User: What chemical problem does this site pose? The target is the ribosomal silencing factor RsfS from Acidobacteriota, and the binder is a 93-residue minibinder.
Target sequence: MENVDLFVNTVINAAEDKKAENIEVLKVSDLTTIADFFVIMTGNSKVQNQAIADAIVEKAGKKGLFSVEGYDLAEWILLDYGSVIVHIFTPEKREFYDLESLWADAEKILKRDEN
Starting binder sequence: GYAEEAEALAREALRREGATDDPEEQVRIRAEFVAKAKDVFERAVRALGRPNTLLERAMKVIRKMEGDPEVDIEEAGKFFKLMLKEVERLIAQ

The predicted pose of the binder on its target:
Amino acid sequence: MENVDLFVNTVINAAEDKKAENIEVLKVSDLTTIADFFVIMTGNSKVQNQAIADAIVEKAGKKGLFSVEGYDLAEWILLDYGSVIVHIFTPEKREFYDLESLWADAEKILKRDEN
Amino acid sequence: GYAEEAEALAREALRREGATDDPEEQVRIRAEFVAKAKDVFERAVRALGRPNTLLERAMKVIRKMEGDPEVDIEEAGKFFKLMLKEVERLIAQ
């Protein structure tokens, strides 16, 4: 619980190892009770998104993982770790759902990947 | 709750979509799902009883779904579930 920053960094590092792009962390704890953070990222294929999700689960563990949604289609994979929710999108689906605009008032923690 | 209603609607719509080879029927089934799930969302928002910017923005995504004959029912269902869980939490506060 006190280690949410370390948990988020673990997620980011695992995602970067699988070349996830445009990783953005939104602090949503002041806006909603769903979670404290959304971690949003992009992979460019079904296979890459599945590999990103697999890497995150391997490094962050299964014990805190409440659910995995969308793994098979992999155009939007949701990993629910309770206080942290991870969203892995293809580029087209990230634009379509545009979760960043839904939570536009969230504090954006420094982006890691502005390639 | 409302999220469970939307999940049930998605499961039934997926069964109906898979049961036909007619593309026009598949488009109709997708549109019917979005309309029914939108109705669940609107009922939940009315039960909340106050404006909420996040939910207003969610309606914009729902309107994009209404205009998309190729909407994926399982993926749209995930969006409705996420939004409805938020409305349920807001009502419980």

Expert: The site mixes grease and charge. Target residues F96, Y97, L102 and W103 offer a largely aromatic helical surface, while W76 and L78 lie on strands alongside charged E69 and D80. K93 adds a positive charge, and I34 and T32 sit in a loop. The binder covers all this with helices 3 and 4 and the loop between them, so each side chain must suit its own neighbor. The structures and the binding outcomes discussed here are all computed, not measured. I'll call the best design so far the template.

User: Start with E4 to R at position 4 and M83 to E at position 83. E4, on helix 1, has no steady target contact; M83, on helix 4, packs against target W103.

Expert: This variant ranks lower, so the template stands. R4 still finds no steady contact, while E83 only grazes target L102 and W103. A likely reason is that a charged carboxylate suits an aromatic neighbor less well than methionine does.

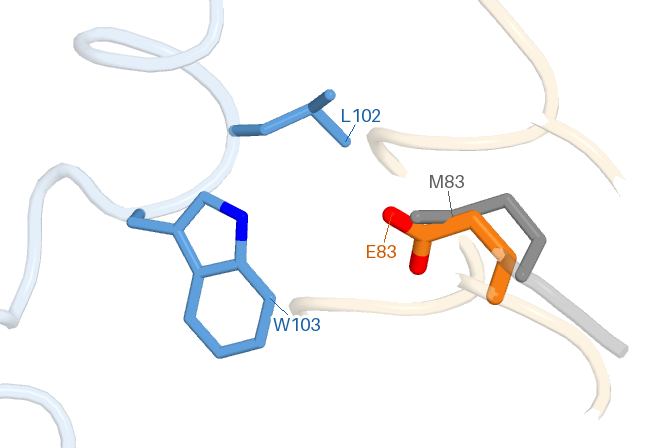
M83 to E at position 83, with the old side chain gray, the new one orange and target residues L102 and W103 blue. Each close-up shows one of several predicted models, with close polar atoms joined by dashes; the text goes by what most predictions agree on, which may be fewer bonds.

User: Next, L54 to F at position 54 and V71 to I at position 71. L54, on helix 3, packs against target W103; V71, in the loop, touches nothing steadily.

Expert: Predicted affinity is higher, and both swaps enter the template. F54 now covers target L102 as well as W103, and I71 reaches F96. The added nonpolar contact probably helps, though the two contributions can't be separated.

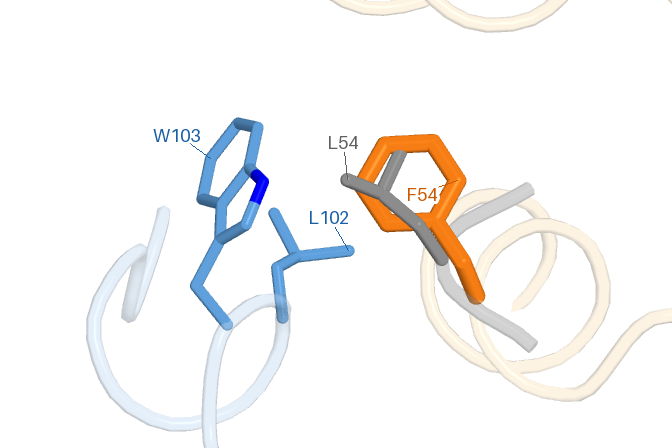
L54 to F at position 54, beside target residues L102 and W103.

User: What about A76 to Y at position 76 with K81 to N at position 81? Both are on helix 4. A76 lightly touches target Y97, and K81 forms a salt bridge with target E69.

Expert: The calculation disfavors the pair, and the template is unchanged. Y76 does pack on target F96 and Y97, but N81 has no steady contact, and I71 loses F96. Asparagine carries no charge to pair with E69, which may cost more than the new aromatic contact returns.

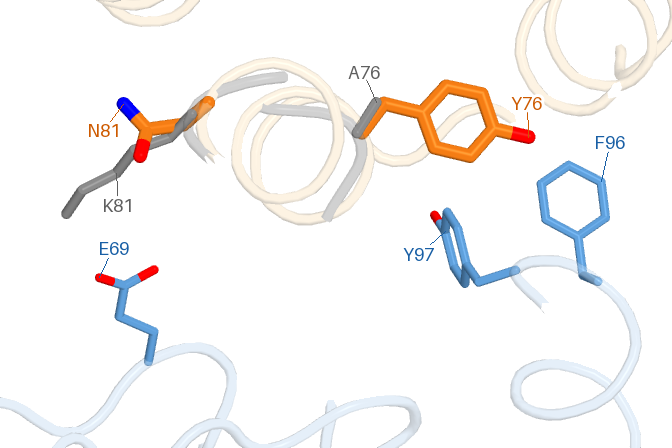
A76 to Y at position 76 and K81 to N at position 81, with target residues E69, F96 and Y97.

User: Now two more helix 4 swaps: K78 to N at position 78 and L82 to S at position 82. K78 packs on target E69, W76 and L78 and hydrogen-bonds to the W76 backbone. L82 packs on I34 and W76.

Expert: Predicted affinity is far lower, so neither is kept. N78 just brushes E69 and S82 just brushes I34. Both new side chains are shorter and polar, which plausibly explains the lost packing, but the variant doesn't show which loss matters more.

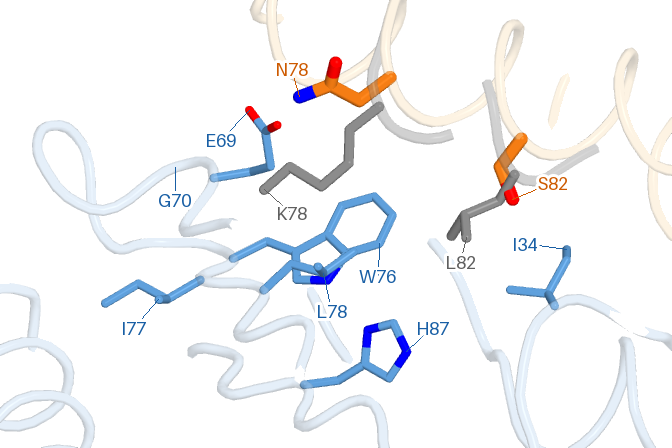
K78 to N at position 78 and L82 to S at position 82, near target residues I34, E69, G70, W76, I77, L78 and H87.

User: Try F54 to L at position 54, alongside K64 to Y at position 64. On helix 3, F54 covers target L102 and W103, while K64 packs on F96 and hydrogen-bonds to its backbone.

Expert: The predicted effect is strongly negative, and the template keeps F54 and K64. L54 holds both of its contacts. Y64 still packs on F96 but no longer makes the backbone hydrogen bond, and M65 and I71 both lose F96. The lost bond is a plausible cause, not a proven one.

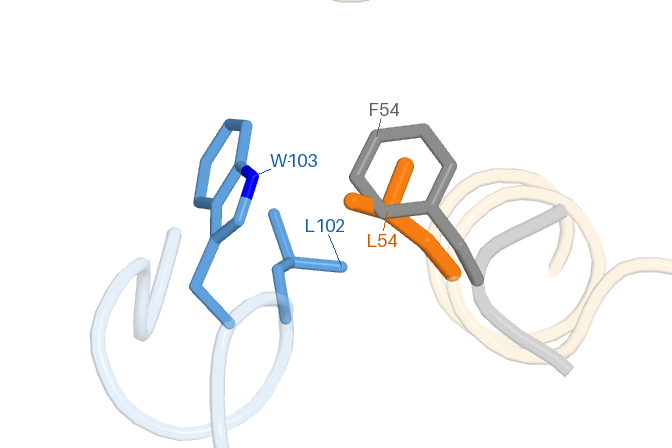
F54 to L at position 54, with target residues L102 and W103.

User: How about R57 to K at position 57, plus M83 to Q at position 83? R57, on helix 3, packs on target L102; M83 now touches both L102 and W103.

Expert: It ranks lower and is set aside. K57 keeps L102 and gains a hydrogen bond to the S101 backbone, so its contacts don't account for the drop. Q83 keeps L102 but loses W103, perhaps because its polar amide is a poorer partner for that ring than methionine.

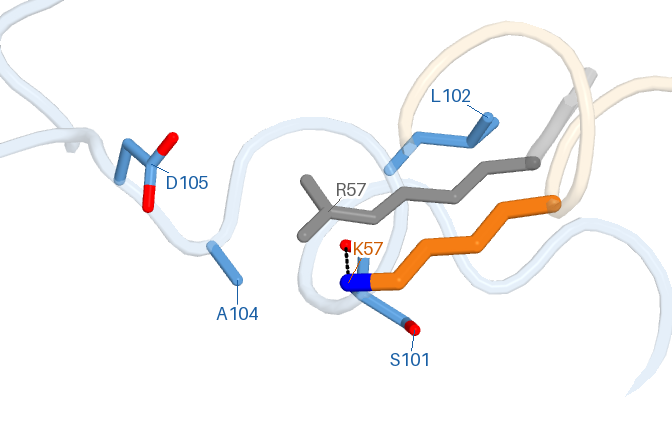
R57 to K at position 57, close to target residues S101, L102, A104 and D105.

User: Then D68 to T at position 68 and E75 to A at position 75. D68, in the loop, lightly touches target F96. The binder's E75, on helix 4, packs on W76, K93 and Y97, bridges to K93 and hydrogen-bonds to Y97, but lies close to the target's own E75.

Expert: The calculation favors this variant, and T68 and A75 join the template. T68 touches F96 as lightly as before. A75 keeps only the packing on Y97, so the prediction improves despite a lost salt bridge. Relief from the like charge of the target's E75 may be part of the reason.

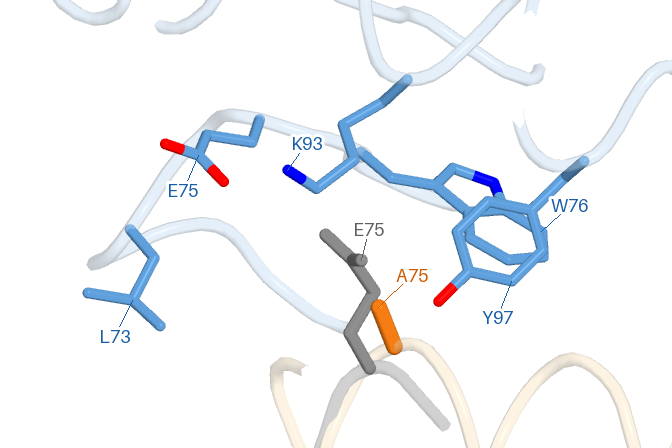
E75 to A at position 75 of the binder, with target residues L73, E75, W76, K93 and Y97.

User: Consider A76 to L at position 76 and K85 to M at position 85, both on helix 4. The backbone of A76 hydrogen-bonds to target Y97, and K85 packs on I34.

Expert: Predicted affinity is lower, so the template stays put. L76 packs on target W76 instead, M85 has no steady contact, and the binder shifts. V61 and A75 both lose Y97. The bulkier leucine may be hard to fit here, but the pairing leaves that open.

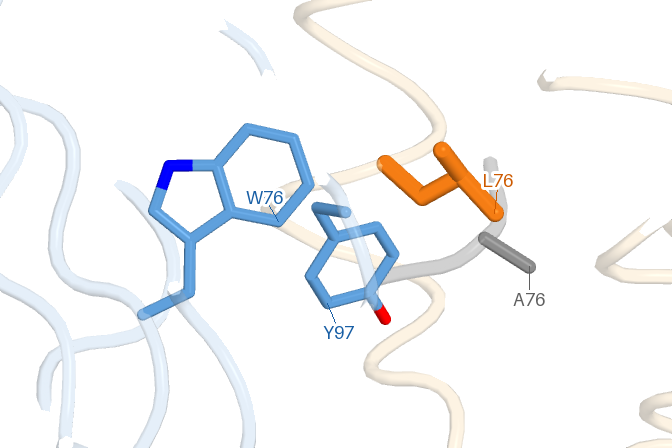
A76 to L at position 76, with target residues W76 and Y97.

User: And F54 to V at position 54 with K78 to F at position 78? F54 still covers target L102 and W103; K78 packs on W76 and L78 and hydrogen-bonds to the W76 backbone.

Expert: That is predicted to be damaging, and it isn't adopted. The smaller V54 keeps W103 but loses L102. F78 packs on E69, G70 and W76, yet its side chain cannot hydrogen-bond or carry charge, which may suit this partly acidic strand poorly.

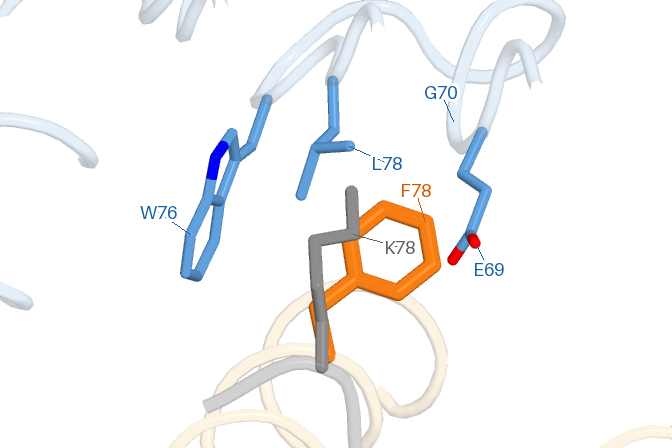
K78 to F at position 78, near target residues E69, G70, W76 and L78.

User: Next come A75 to V at position 75 and L82 to N at position 82. A75 packs on target Y97, and L82 on I34 and W76.

Expert: This one ranks higher, making V75 and N82 part of the template. The binder settles into a shifted pose: V75 packs on E69 and W76, N82 keeps I34 alone, and R57 gains a salt bridge with D105. Valine's extra nonpolar surface may help against W76, but the shift prevents assigning credit to either swap.

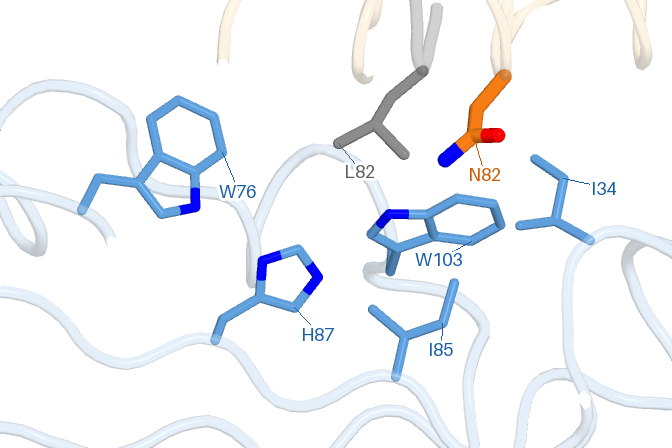
L82 to N at position 82, with target residues I34, W76, I85, H87 and W103.

User: What of F54 to W at position 54 and F79 to K at position 79? F54 packs on target L102 and W103, and F79, on helix 4, packs on L102.

Expert: Predicted affinity falls sharply, and the template is retained. The model can't settle on a reliable bound arrangement, so there are no new contacts to interpret. Placing lysine's charge where phenylalanine met a leucine is one plausible problem; the larger tryptophan could be another.

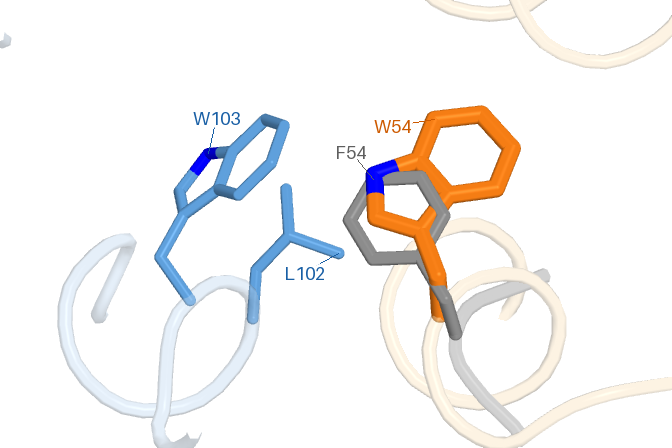
F54 to W at position 54, laid onto the earlier design's pose, with target residues L102 and W103.

User: Now F54 to L at position 54 again, this time with E86 to T at position 86. F54 has the same two partners, L102 and W103, while E86, on helix 4, packs on target T32 and hydrogen-bonds to it.

Expert: The predicted effect is positive, and L54 and T86 are carried forward. Both residues keep their old contacts, while V75 adds L78 and M83 regains W103. Threonine does glutamate's job here without a charge, though the contacts alone don't explain the gain.

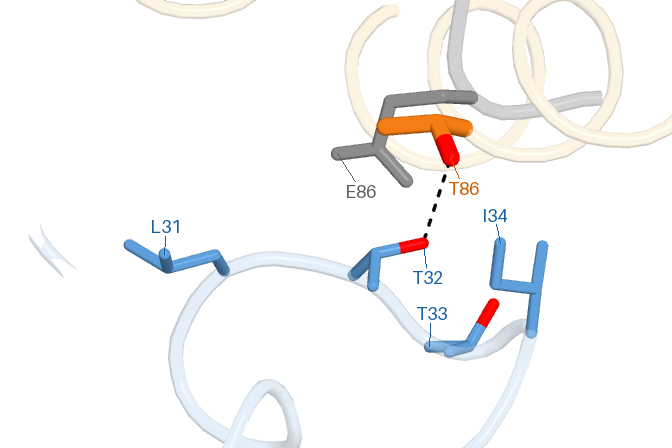
E86 to T at position 86, with target residues L31, T32, T33 and I34.

User: Does V75 to A at position 75, with N82 to M at position 82, change the picture? V75 packs on target E69, W76 and L78; N82 packs on I34.

Expert: It is strongly disfavored by the calculation, so V75 and N82 remain. M82 reaches I34, F38 and W103, but A75 gives up E69 and L78, and the pose shifts. More greasy contact at position 82 evidently doesn't guarantee a better prediction; the smaller alanine may also contribute.

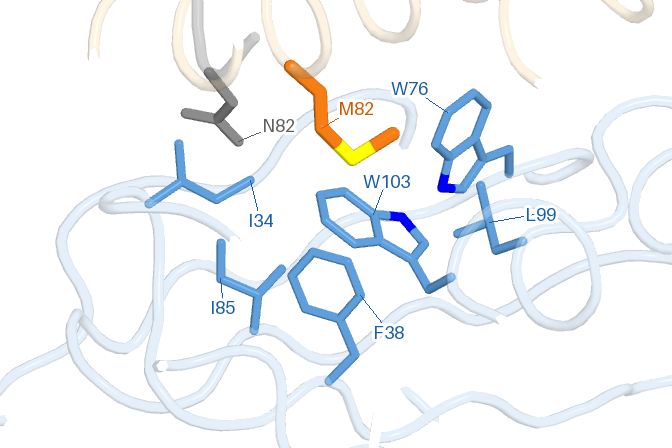
N82 to M at position 82, near target residues I34, F38, W76, I85, L99 and W103.

User: Then F79 to I at position 79 and T86 to L at position 86. F79 packs on target L102; T86 packs on and hydrogen-bonds to T32.

Expert: Much lower predicted affinity, and no change to the template. Again the bound arrangement is too uncertain to read contacts from. Leucine's side chain cannot hydrogen-bond to T32, a plausible part of the loss, while isoleucine replaces an aromatic ring at position 79.

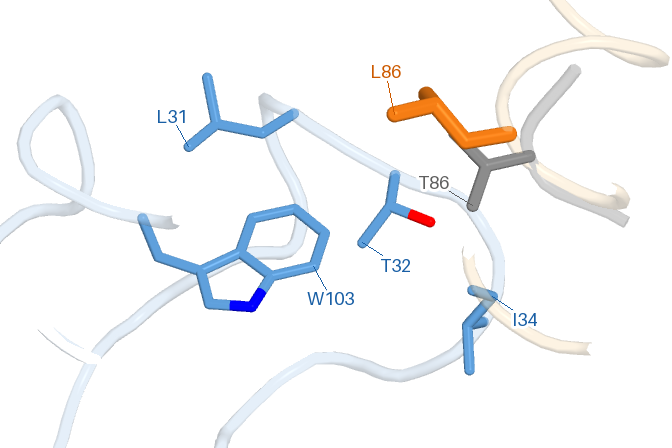
T86 to L at position 86, with target residues L31, T32, I34 and W103.

User: On helix 3, what about R57 to I at position 57 and M65 to L at position 65? R57 packs on target L102 and bridges to D105; M65 packs on W76.

Expert: The variant ranks far lower and is dropped. No dependable pose emerges. Isoleucine has no charge to offer D105, which likely hurts, but the effect of M65 to L is hidden within the same result.

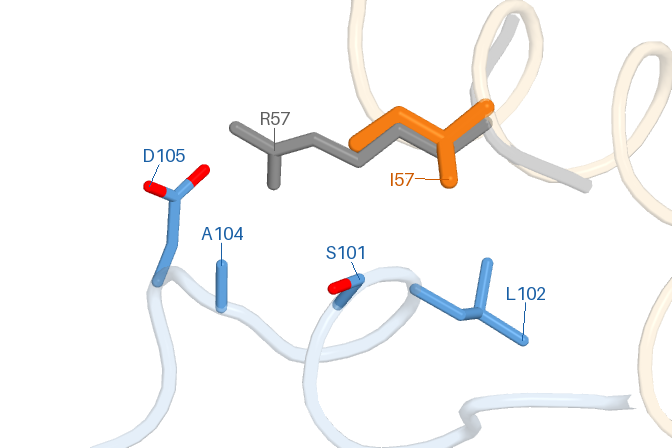
R57 to I at position 57, laid onto the earlier design's pose, with target residues S101, L102, A104 and D105.

User: Consider two acidic swaps, K64 to E at position 64 and D72 to E at position 72. K64 packs on target F96 and Y97 and hydrogen-bonds to the F96 backbone; D72, in the loop, packs on L73.

Expert: They are predicted to be very damaging together, so the template keeps K64 and D72. E64 retains only F96. E72 still packs on L73 and bridges to K93, but sits near the target's E75, and the binder's E70 loses its own bridge to K93. The pose shifts too. Losing the lysine's hydrogen bond is a likely contributor.

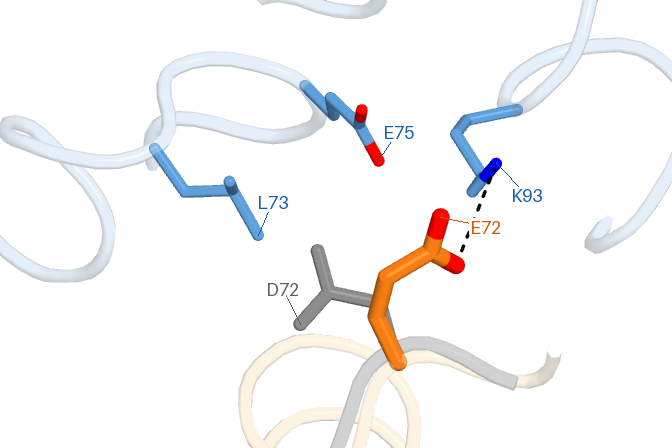
D72 to E at position 72, with the old binder laid onto the new pose and target residues L73, E75 and K93.

User: How do E74 to K at position 74 and K78 to Y at position 78 fare? On helix 4, E74 packs on target E69 and hydrogen-bonds to the G70 backbone. K78 now bridges to D80, hydrogen-bonds to S67 and packs on E69, L78 and D80.

Expert: Predicted affinity is lower, and the template holds. K74 only skims E69 and loses the G70 bond. Y78 keeps its packing, adds I85 and hydrogen-bonds to D80, but tyrosine has no positive charge to balance that aspartate, which may explain part of the drop.

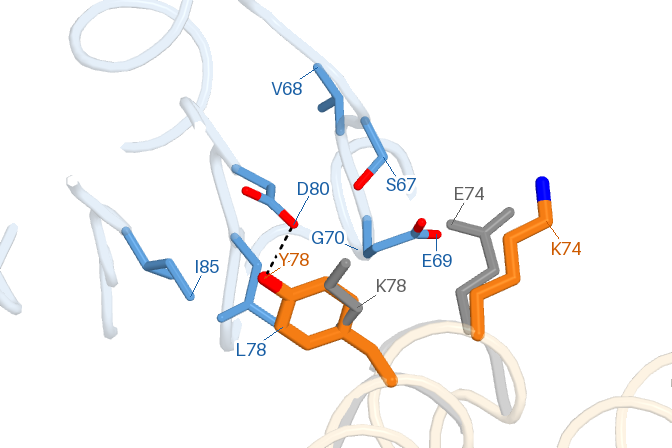
E74 to K at position 74 and K78 to Y at position 78, among target residues S67, V68, E69, G70, L78, D80 and I85.

User: Try R57 to A at position 57 with N82 to W at position 82. R57 packs on target L102 and bridges to D105; N82 packs on I34.

Expert: This variant is heavily disfavored, and the template does not move. A57 keeps L102 but loses the D105 bridge. W82 spreads over I34, L78, I85 and H87, while T86 stops packing on T32. The missing charge at position 57 probably matters, and the broad new tryptophan contact doesn't rescue the prediction.

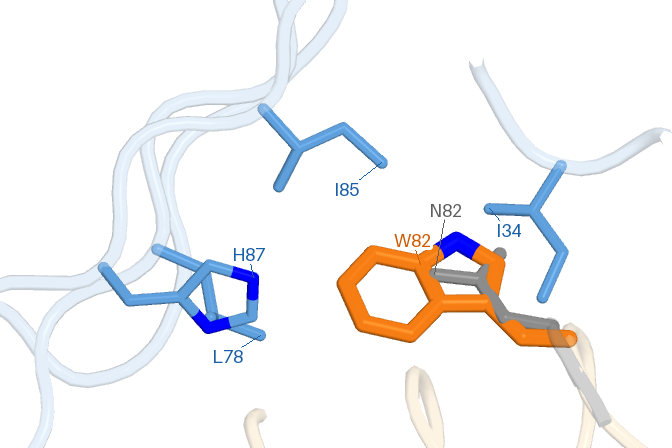
N82 to W at position 82, with target residues I34, L78, I85 and H87.

User: And K64 to Y at position 64 together with K78 to N at position 78? K64 packs on target F96 and Y97 and hydrogen-bonds to the F96 backbone; K78 has its S67 and D80 partners.

Expert: Predicted affinity is again far lower, so both lysines stay. The pose shifts, Y64 lands on I34, F38 and W103, and N78 has no steady contact. R57 also loses D105. Removing two positive charges and their polar contacts is a reasonable explanation, though not a way to rank the two swaps.

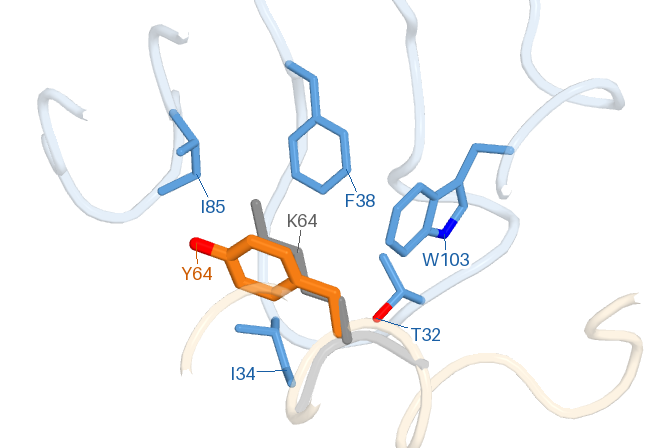
K64 to Y at position 64, with the old binder laid onto the new pose and target residues T32, I34, F38, I85 and W103.

User: Which design comes out best, and what does this target want from a binder?

Expert: The best is the template set by F54 to L with E86 to T. It ranks far above the start in predicted affinity and differs from it by D68 to T, V71 to I, E75 to V, L82 to N and E86 to T; position 54 is leucine again.
Final binder sequence: GYAEEAEALAREALRREGATDDPEEQVRIRAEFVAKAKDVFERAVRALGRPNTLLERAMKVIRKMEGTPEIDIEVAGKFFKNMLKTVERLIAQ

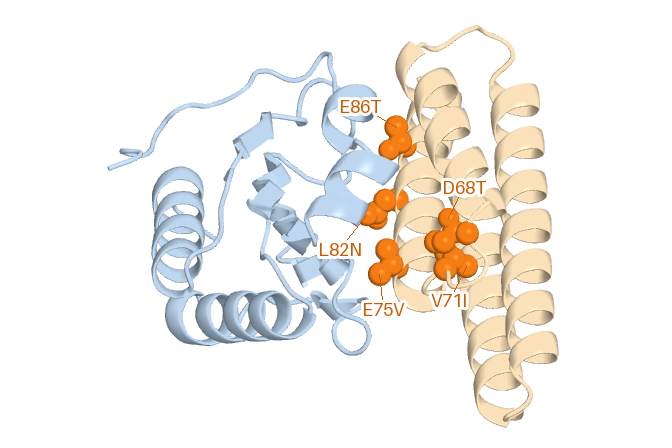
The whole final complex, with the target pale blue, the binder pale orange and the side chains that differ from the start shown as orange spheres.

The predictions favor a nonpolar patch edged with well-placed charge. Against target L102 and W103, they favor leucine or phenylalanine at 54, methionine at 83 and phenylalanine at 79; polar replacements at 83 and both replacements at 79 came in variants that ranked lower. Valine suits position 75, facing W76 and L78, better than the original glutamate appears to.

Keep lysine at 64 for the F96 backbone, lysine at 78 for S67 and D80, and arginine at 57 for D105. Every variant that changed one of these ranked lower, even when a new aromatic side chain made contacts of its own. At 86, a small hydroxyl side chain that reaches T32 is favored over leucine.

Avoid judging a swap by contact area alone. At 82, asparagine touches only I34, yet variants with methionine or tryptophan there rank far lower. Avoid bulk at 76 too, where both larger side chains came with lower predictions. Because the swaps were tried in pairs, these are preferences to test one at a time, not settled rules.